The target is a UspA domain protein from Burkholderia.

Target sequence: MYSLILTALDGSPSSEFAFNEAFMIASLAKASLLAISVVERAASPVDPGLPFAEVDTGRPGPQVVARALERARNICATYDVPCIARAVDSCGDGVAATIVRVAAEQGADLIVAGTRGTHGLHRHWLGSVAEQLMRTAGCPVLLVRLPAGLCGSTG

Starting nanobody, numbered sequentially: QVQLVESGGGSVQAGGSLRLSCAASGYTLSNYIVAWFRQAPGKGDERVAVIFSRYGMPNYADSVKGRFTISQDNAKNTVYLQMNSLKPEDTALYYCASESYLALLLNPENWGQGTQVTVSS

A model of the two together, with the target as the first chain:
């Protein structure tokens, strides 16, 4: 059915649940899994006059990314699912564009991604990455939502 | 108050069967990956069976494939390990562990004390 499934990891529970789904599909289909973490580099070193603590981008730190990729490698090894898990530079393109580029370059035939969408009282829309994947991906996209009670609502 | 309790161990002759239970209190096992491990004398820990409880998706070590079956009963919040065609080399302390989300049980959040299985030739 599928031969190469791409999933994106950012260390969040949403992305880890999406990985679980991608992993299950890959195991059942005997497909390979490509787990990537998109990294956005700073344009230049921090100004020497500013404390490092002021550079809080809200994105996961390098340790969180490394741990997520290591977890992906380990479960794939446990279940004998062929797997590459790596960080990928966005090269200024944004997260969704990077995912689509890598999927095209590697020949992925399914992208599995988490949502940043709401479950509740706010507008019912997908996160910007998930929405962009739906618009621009050249292969099927499976969006995975967290089960109720595992993450705070967006309200 | 979060607890895993194993039971069902004991002594059996080679070729016999045992069923181990891993009962959880203080949390819902169906939200976790649950594994059975064993530790034989002089050996490290071996993961013998694992189940993605949400998906009901088991996996087994080659040494036990076809002989052991992991299953779950969500109503009892319990995971079982049915061990058939037991061999003397299956003698070990058996224990269960759980991890949430994408858990490869590298750092189990909860594990039990273990139950001894002894298989005589």
């Amino acid at each position: 059915m599928y031969s190469l499934i791409l999933t994106a990891l950012d260390g969040s529970p949403s992305s880890e649940f999406a990985f679980n789904e991608a992993f299950m599909i890959a195991s059942l289909a005997k497909a390979s899994l490509l787990a990537i973490s998109v990294v956005e580099r700073a344009a230049s070193p921090v100004d020497p006059g500013l404390p490092f603590a002021e550079v809080d981008t809200g994105r996961p730190g390098p340790q969180v990314v490394a741990r997520a990729l290591e977890r992906a490698r380990n479960i794939c090894a446990t279940y004998d699912v062929p797997c590459i898990a790596r960080a990928v530079d966005s090269c200024g393109d944004g997260v969704a564009a990077t995912i689509v580029r890598v999927a095209a370059e590697q020949g992925a035939d399914l992208i599995v991604a988490g949502t940043r969408g709401t479950h509740g009282l706010h507008r019912h829309w997908l996160g910007s990455v998930a929405e962009q994947l739906m618009r621009t991906a050249g292969c099927p996209v499976l969006l995975v939502r967290l089960p109720a009670g595992l993450c705070g609502s967006t309200g | 108050q979060v607890q895993l309790v194993e039971s069902g161990g004991g002594s059996v002759q080679a070729g016999g069967s045992l069923r181990l239970s891993c009962a959880a209190s203080g949390y819902t096992l169906s939200n976790y990956i649950v594994a059975w491990f064993r530790q034989a004398p002089g050996k490290g820990d071996e993961r013998v069976a694992v189940i993605f409880s949400r998906y009901g998706m088991p996996n087994y070590a080659d040494s036990v494939k076809g002989r052991f079956t992991i299953s779950q009963d969500n109503a009892k919040n319990t995971v079982y390990l049915q061990m058939n065609s037991l061999k003397p080399e299956d003698t070990a302390l058996y224990y269960c562990a759980s991890e949430s989300y994408l858990a490869l049980l590298l750092n189990p959040e909860n594990w039990g004390q273990g139950t001894q299985v002894t298989v005589s030739s």

All structures and binding changes here are computed predictions, not laboratory measurements.

What is the likely effect of M57->Y/S100->L, given that binder M57 rests on target F23 and M24 while S100 has no steady partner? Likely a loss in binding, so the starting nanobody remains the working design. The variant cannot be placed reliably, leaving the cause unclear.

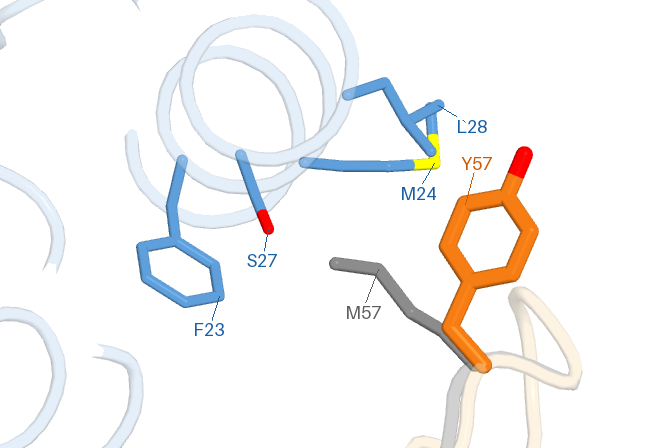
M57->Y is overlaid on the earlier pose near target F23, M24, S27 and L28, with the old side chain gray, the new orange and the target blue. Only one of the repeated predictions is pictured each time, with dashes for its possible hydrogen bonds; only those that persist from model to model count as bonds in the text.

Binder V50 touches target Y79, and L104 lies against target N74, I75 and T78. What does V50->I/L104->S do to affinity? It raises predicted affinity, and this becomes the working design. I50 keeps Y79, S104 has no steady contact, and the pose shifts: binder F52 trades target I75 for M24, M57 reaches target L28, and N59 hydrogen-bonds to the Y79 backbone. This reseating may explain the gain, though neither mutation is tested alone.

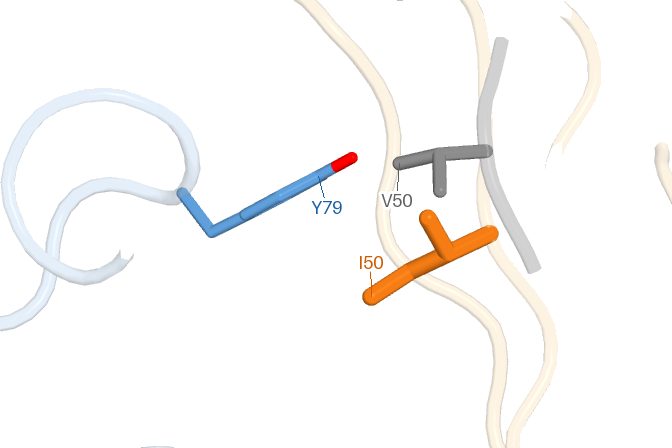
V50->I is shown beside target Y79.

Binder Y32 touches target L150, while L102 contacts target F19, F23 and I75 and bonds through its backbone to N20. What happens with Y32->H/L102->M? Predicted binding decreases. No dependable pose emerges, but flexible methionine may fit that hydrophobic patch less well.

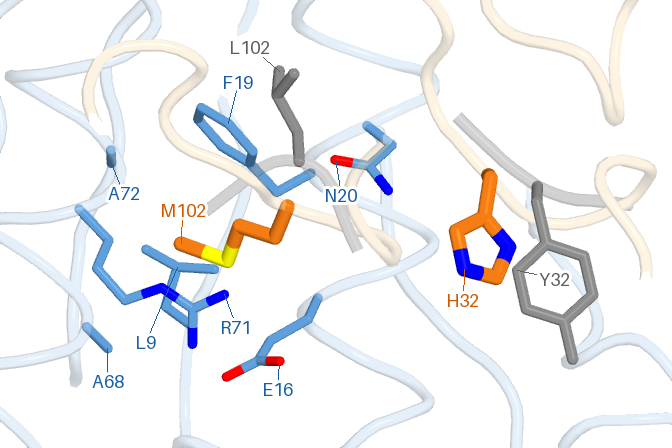
Y32->H/L102->M is shown with target E16, F19, N20 and R71.

Does I50->V/E99->T tend to improve or spoil binding, when binder I50 meets target Y79 and E99 lacks a stable contact? It is predicted to spoil it. Without a trustworthy pose, reduced packing on Y79 and an altered CDR3 shape are both only guesses.

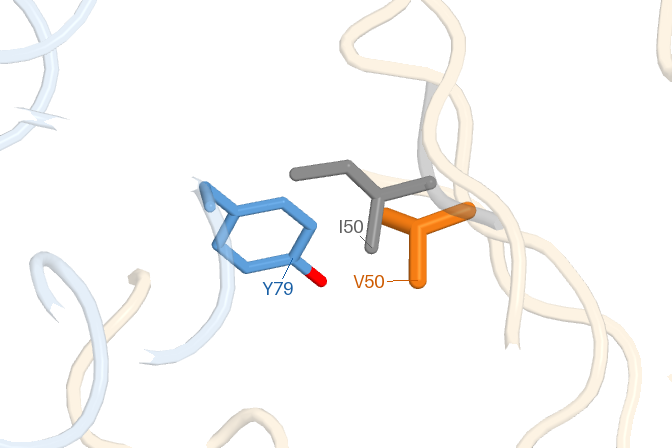
I50->V is shown beside target Y79.

Binder N31 grazes target P147 and L150, and L102 sits against target F19, F23 and I75. Is N31->K/L102->P deleterious? Yes, severely so in the prediction, with no reliable pose. Proline lacks an amide hydrogen and constrains the loop, which could disrupt the backbone bond to target N20.

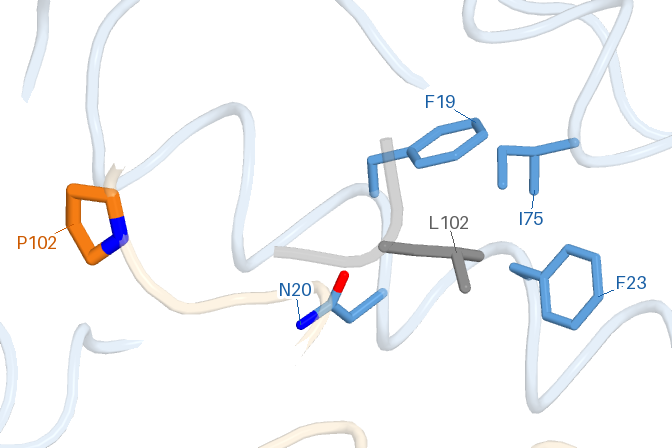
L102->P is overlaid on the earlier pose near target F19, N20, F23 and I75.

Binder I33 brushes target N20, while N59 both touches and hydrogen-bonds to target Y79. Does I33->W/N59->R weaken or strengthen association? It greatly weakens the modelled association. The placement is uncertain, but either larger side chain might crowd the interface.

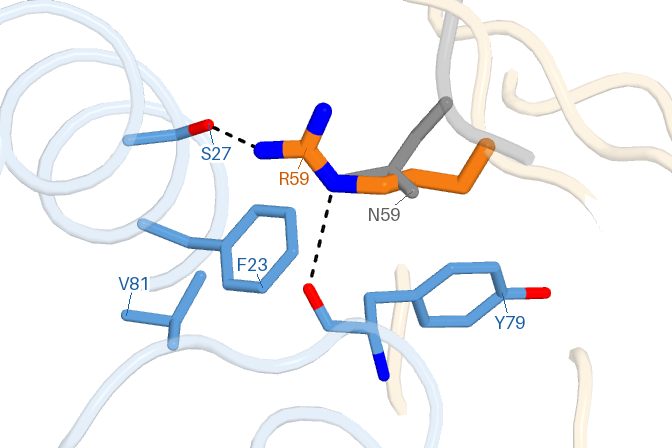
N59->R is shown with target F23, S27, Y79 and V81.

Binder R54 lies on target F17 and forms a salt bridge with E21, and A103 touches target R71. What is the likely effect of R54->F/A103->H? Likely a large loss in binding. There is no firm pose to inspect, but phenylalanine cannot keep the salt bridge, and histidine may be too bulky beside R71.

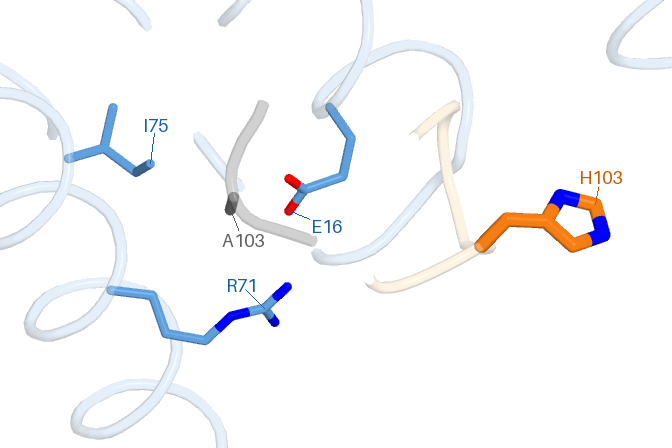
A103->H is overlaid on the earlier pose near target E16, R71 and I75.

Binder L102 covers target F19, F23 and I75, and L106 covers target R71, N74 and I75. What does L102->W/L106->D do to affinity? It lowers predicted affinity and leaves the pose unresolved. Tryptophan may overfill its site, while aspartate is a poor partner for nonpolar I75.

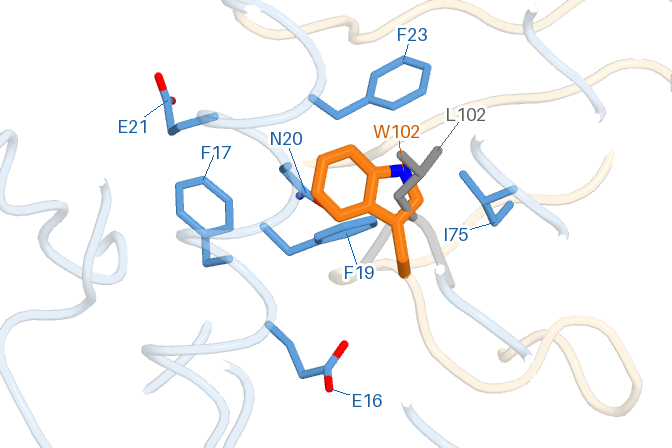
L102->W is overlaid on the earlier pose near target F19, N20, F23 and I75.

Binder N59 bonds to the backbone of target Y79, while S100 touches target L150 and uses its own backbone to bond to N20. What happens with N59->L/S100->N? Predicted binding stays about level, and the working design is unchanged. L59 loses the hydrogen bond but rests on target F23, S27 and Y79, perhaps an even trade. N100 keeps serine's contacts.

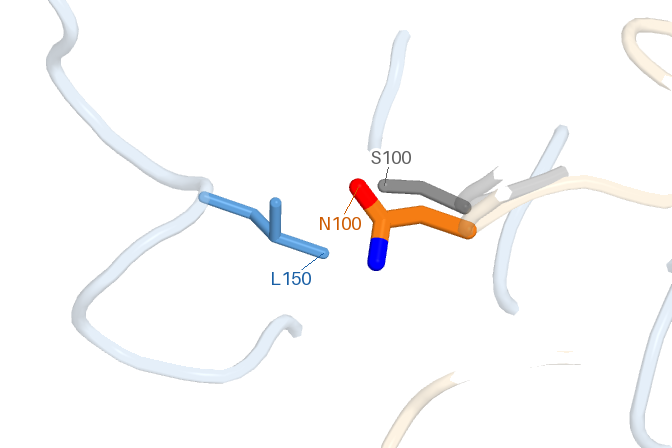
S100->N is shown beside target L150.

Binder M57 now touches target L28, and S100 meets target N20 and L150. Does M57->Y/S100->L improve or spoil binding in this setting? It greatly improves predicted binding, and both mutations join the working design. Y57 spans target M24, S27 and L28 and hydrogen-bonds to S27, while L100 retains N20 and L150. Binder R47 gains a bond to the target T78 backbone and a salt bridge with D80, and S104 bonds to target R71, although R54 loses its bridge to target E21. The same pair hurt the starting nanobody, so its benefit apparently depends on the pose that came with V50->I/L104->S.

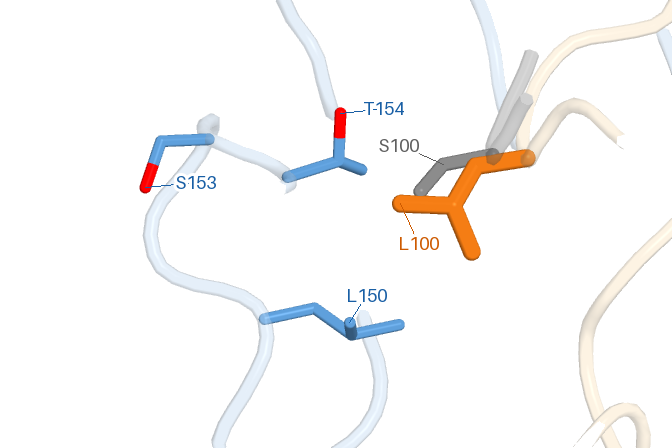
S100->L is shown with target L150, S153 and T154.

Binder Y55 hydrogen-bonds to target E21 and touches M24, while L102 contacts target N20, F23 and I75. Is Y55->T/L102->I deleterious? No, it is predicted to be highly advantageous, and both mutations are kept. T55 still touches M24, and I102 nestles against target F19, N20 and F23 with the backbone bond intact. Binder R54 regains its bridge to E21, while N59 leaves target Y79. Smaller threonine may free E21 for R54, and branched isoleucine may fit its patch better.

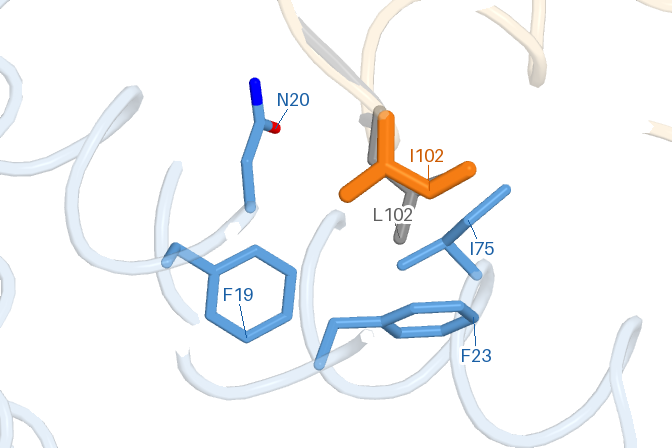
L102->I is shown with target F19, N20, F23 and I75.

Binder F52 presses on target N20, F23 and M24, and S104 hydrogen-bonds to target R71. Does F52->Q/S104->P weaken or strengthen association? It sharply weakens the computed association, and no convincing pose remains. Losing the aromatic ring, losing the hydroxyl or stiffening CDR3 could each contribute.

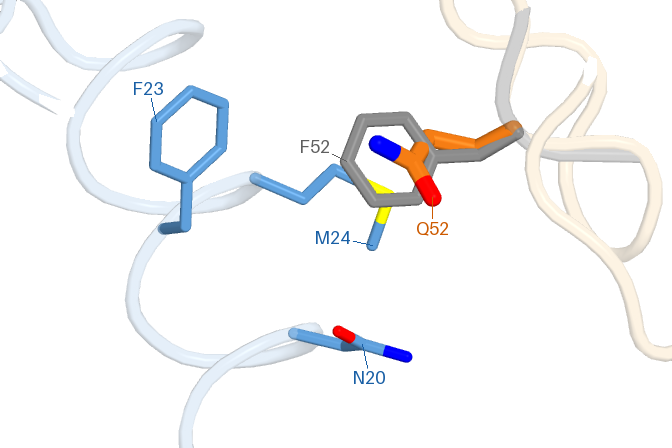
F52->Q is overlaid on the earlier pose near target N20, F23 and M24.

Binder R54 pairs with target E21, and I102 fits against target F19, N20 and F23. What is the likely effect of R54->Y/I102->F? Likely a large loss in binding. Although the pose is uncertain, aromatic rings at both positions have accompanied earlier losses, suggesting that charge matters at 54 and space is limited at 102.

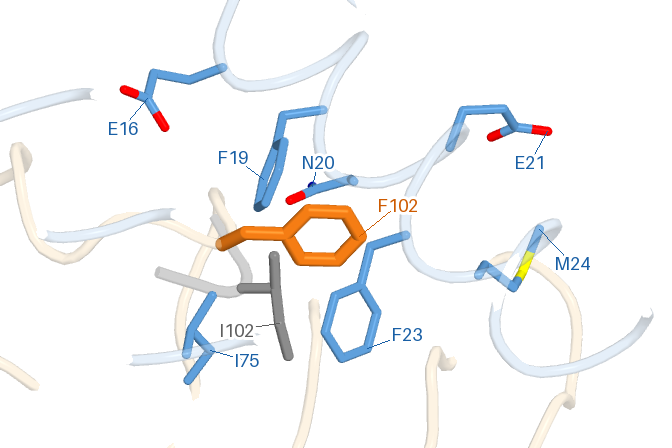
I102->F is overlaid on the earlier pose near target F19, N20, F23 and I75.

Binder Y57 touches target M24 and hydrogen-bonds to S27 and the L28 backbone, while L106 lies along target R71, N74 and I75. What does Y57->I/L106->N do to affinity? It lowers predicted affinity. I57 touches M24 and L28 but makes neither bond, and N106 only skims target N74, I75 and T78. Lost bonding or looser packing could be responsible.

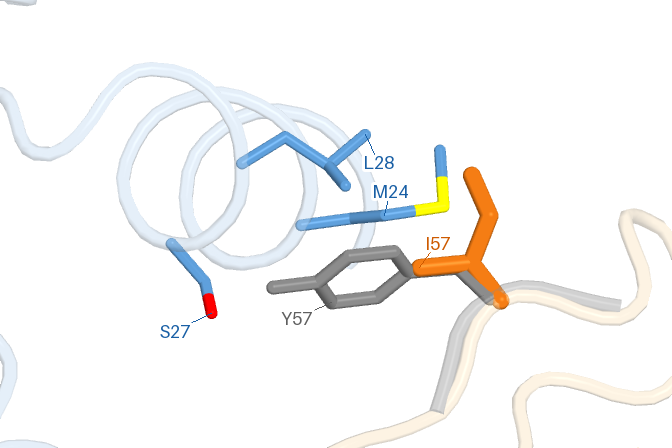
Y57->I is shown with target M24, S27 and L28.

Binder S104 bonds to target R71, and L106 rests on target R71, N74 and I75. What happens with S104->D/L106->D? Predicted binding decreases steeply. D104 forms a salt bridge with R71 and D106 bonds to N74, but position 106 no longer covers R71 or I75, and binder R47 loses its bridge to target D80. The new polar contacts probably fail to repay those losses and the cost of stripping water from two carboxylates.

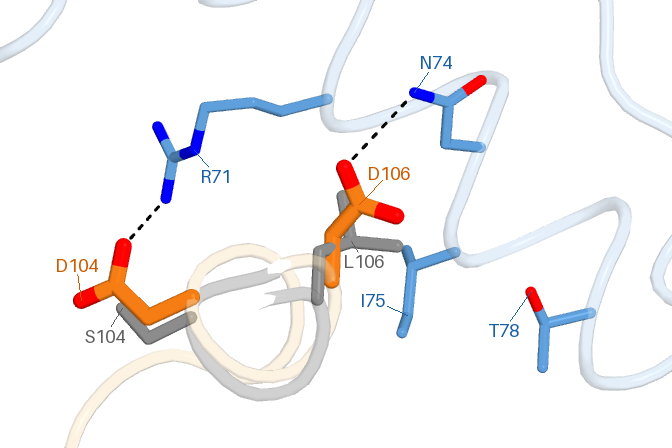
S104->D/L106->D is shown with target R71, N74, I75 and T78.

Binder I50 meets target Y79, and Y57 engages target M24, S27 and L28. Does reverting them with I50->V/Y57->M improve or spoil binding? It is predicted to spoil it, so the working design stands. V50 still touches Y79 and M57 keeps M24 and L28, but tyrosine's hydrogen bonds vanish. That is a plausible cause, though the smaller valine may also contribute.

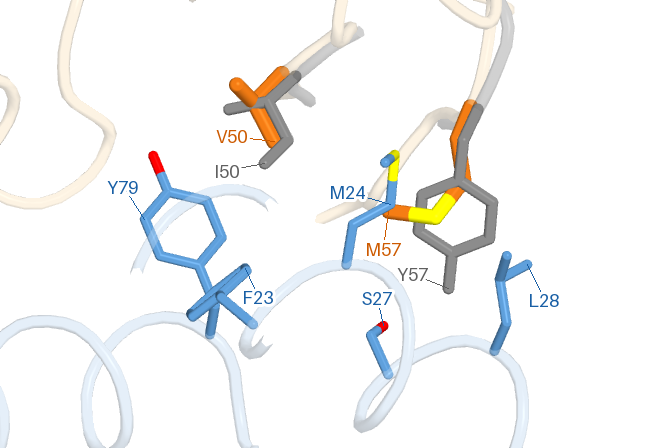
I50->V/Y57->M is shown with target F23, M24, S27, L28 and Y79.

The best design overall carries V50->I/Y55->T/M57->Y/S100->L/L102->I/L104->S. Its interface is confidently modelled, and its predicted binding is far better than that of the starting nanobody.

Final sequence: QVQLVESGGGSVQAGGSLRLSCAASGYTLSNYIVAWFRQAPGKGDERVAIIFSRTGYPNYADSVKGRFTISQDNAKNTVYLQMNSLKPEDTALYYCASELYIASLLNPENWGQGTQVTVSS

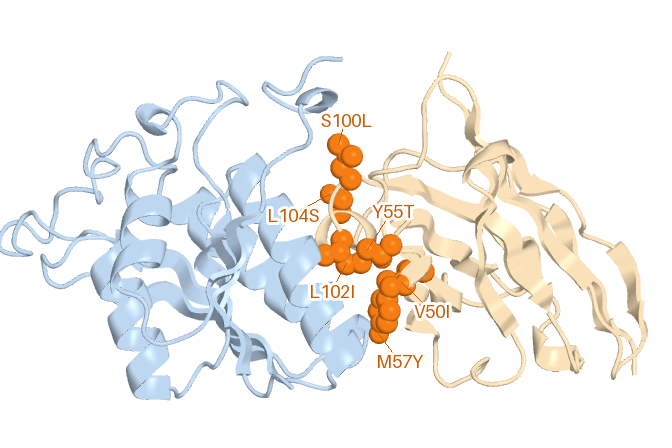
The final complex shows the target in pale blue and the binder in pale orange, with mutated side chains as orange spheres.

The predictions favor a binder that covers the target's helices with well-sized hydrophobic side chains, supported by a few polar contacts. Because mutations came in pairs, individual preferences remain inferences. In CDR2, they favor an aromatic F52 against target F23 and M24, isoleucine at 50 against target Y79, and a tyrosine at 57 that bonds to target S27 and L28. Positive binder residues R54 and R47 pair with target E21 and D80 respectively, and a small threonine suits position 55.

In CDR3, they favor L100 against target L150, Y101 against target P13, E16 and F17, and I102 against target F19 and F23, with the backbones of 100 and 102 bonding to target N20. Small A103 and S104 meet target R71, while nonpolar L106 covers target I75.

The changes to avoid are those that accompanied predicted losses, chiefly aromatic replacements at binder 54 or 102, proline at 102 or 104, polar residues at 52 or 106, and much larger side chains at 33, 59 or 103. A pair that loses in one pose may still deserve another try once the pose has shifted.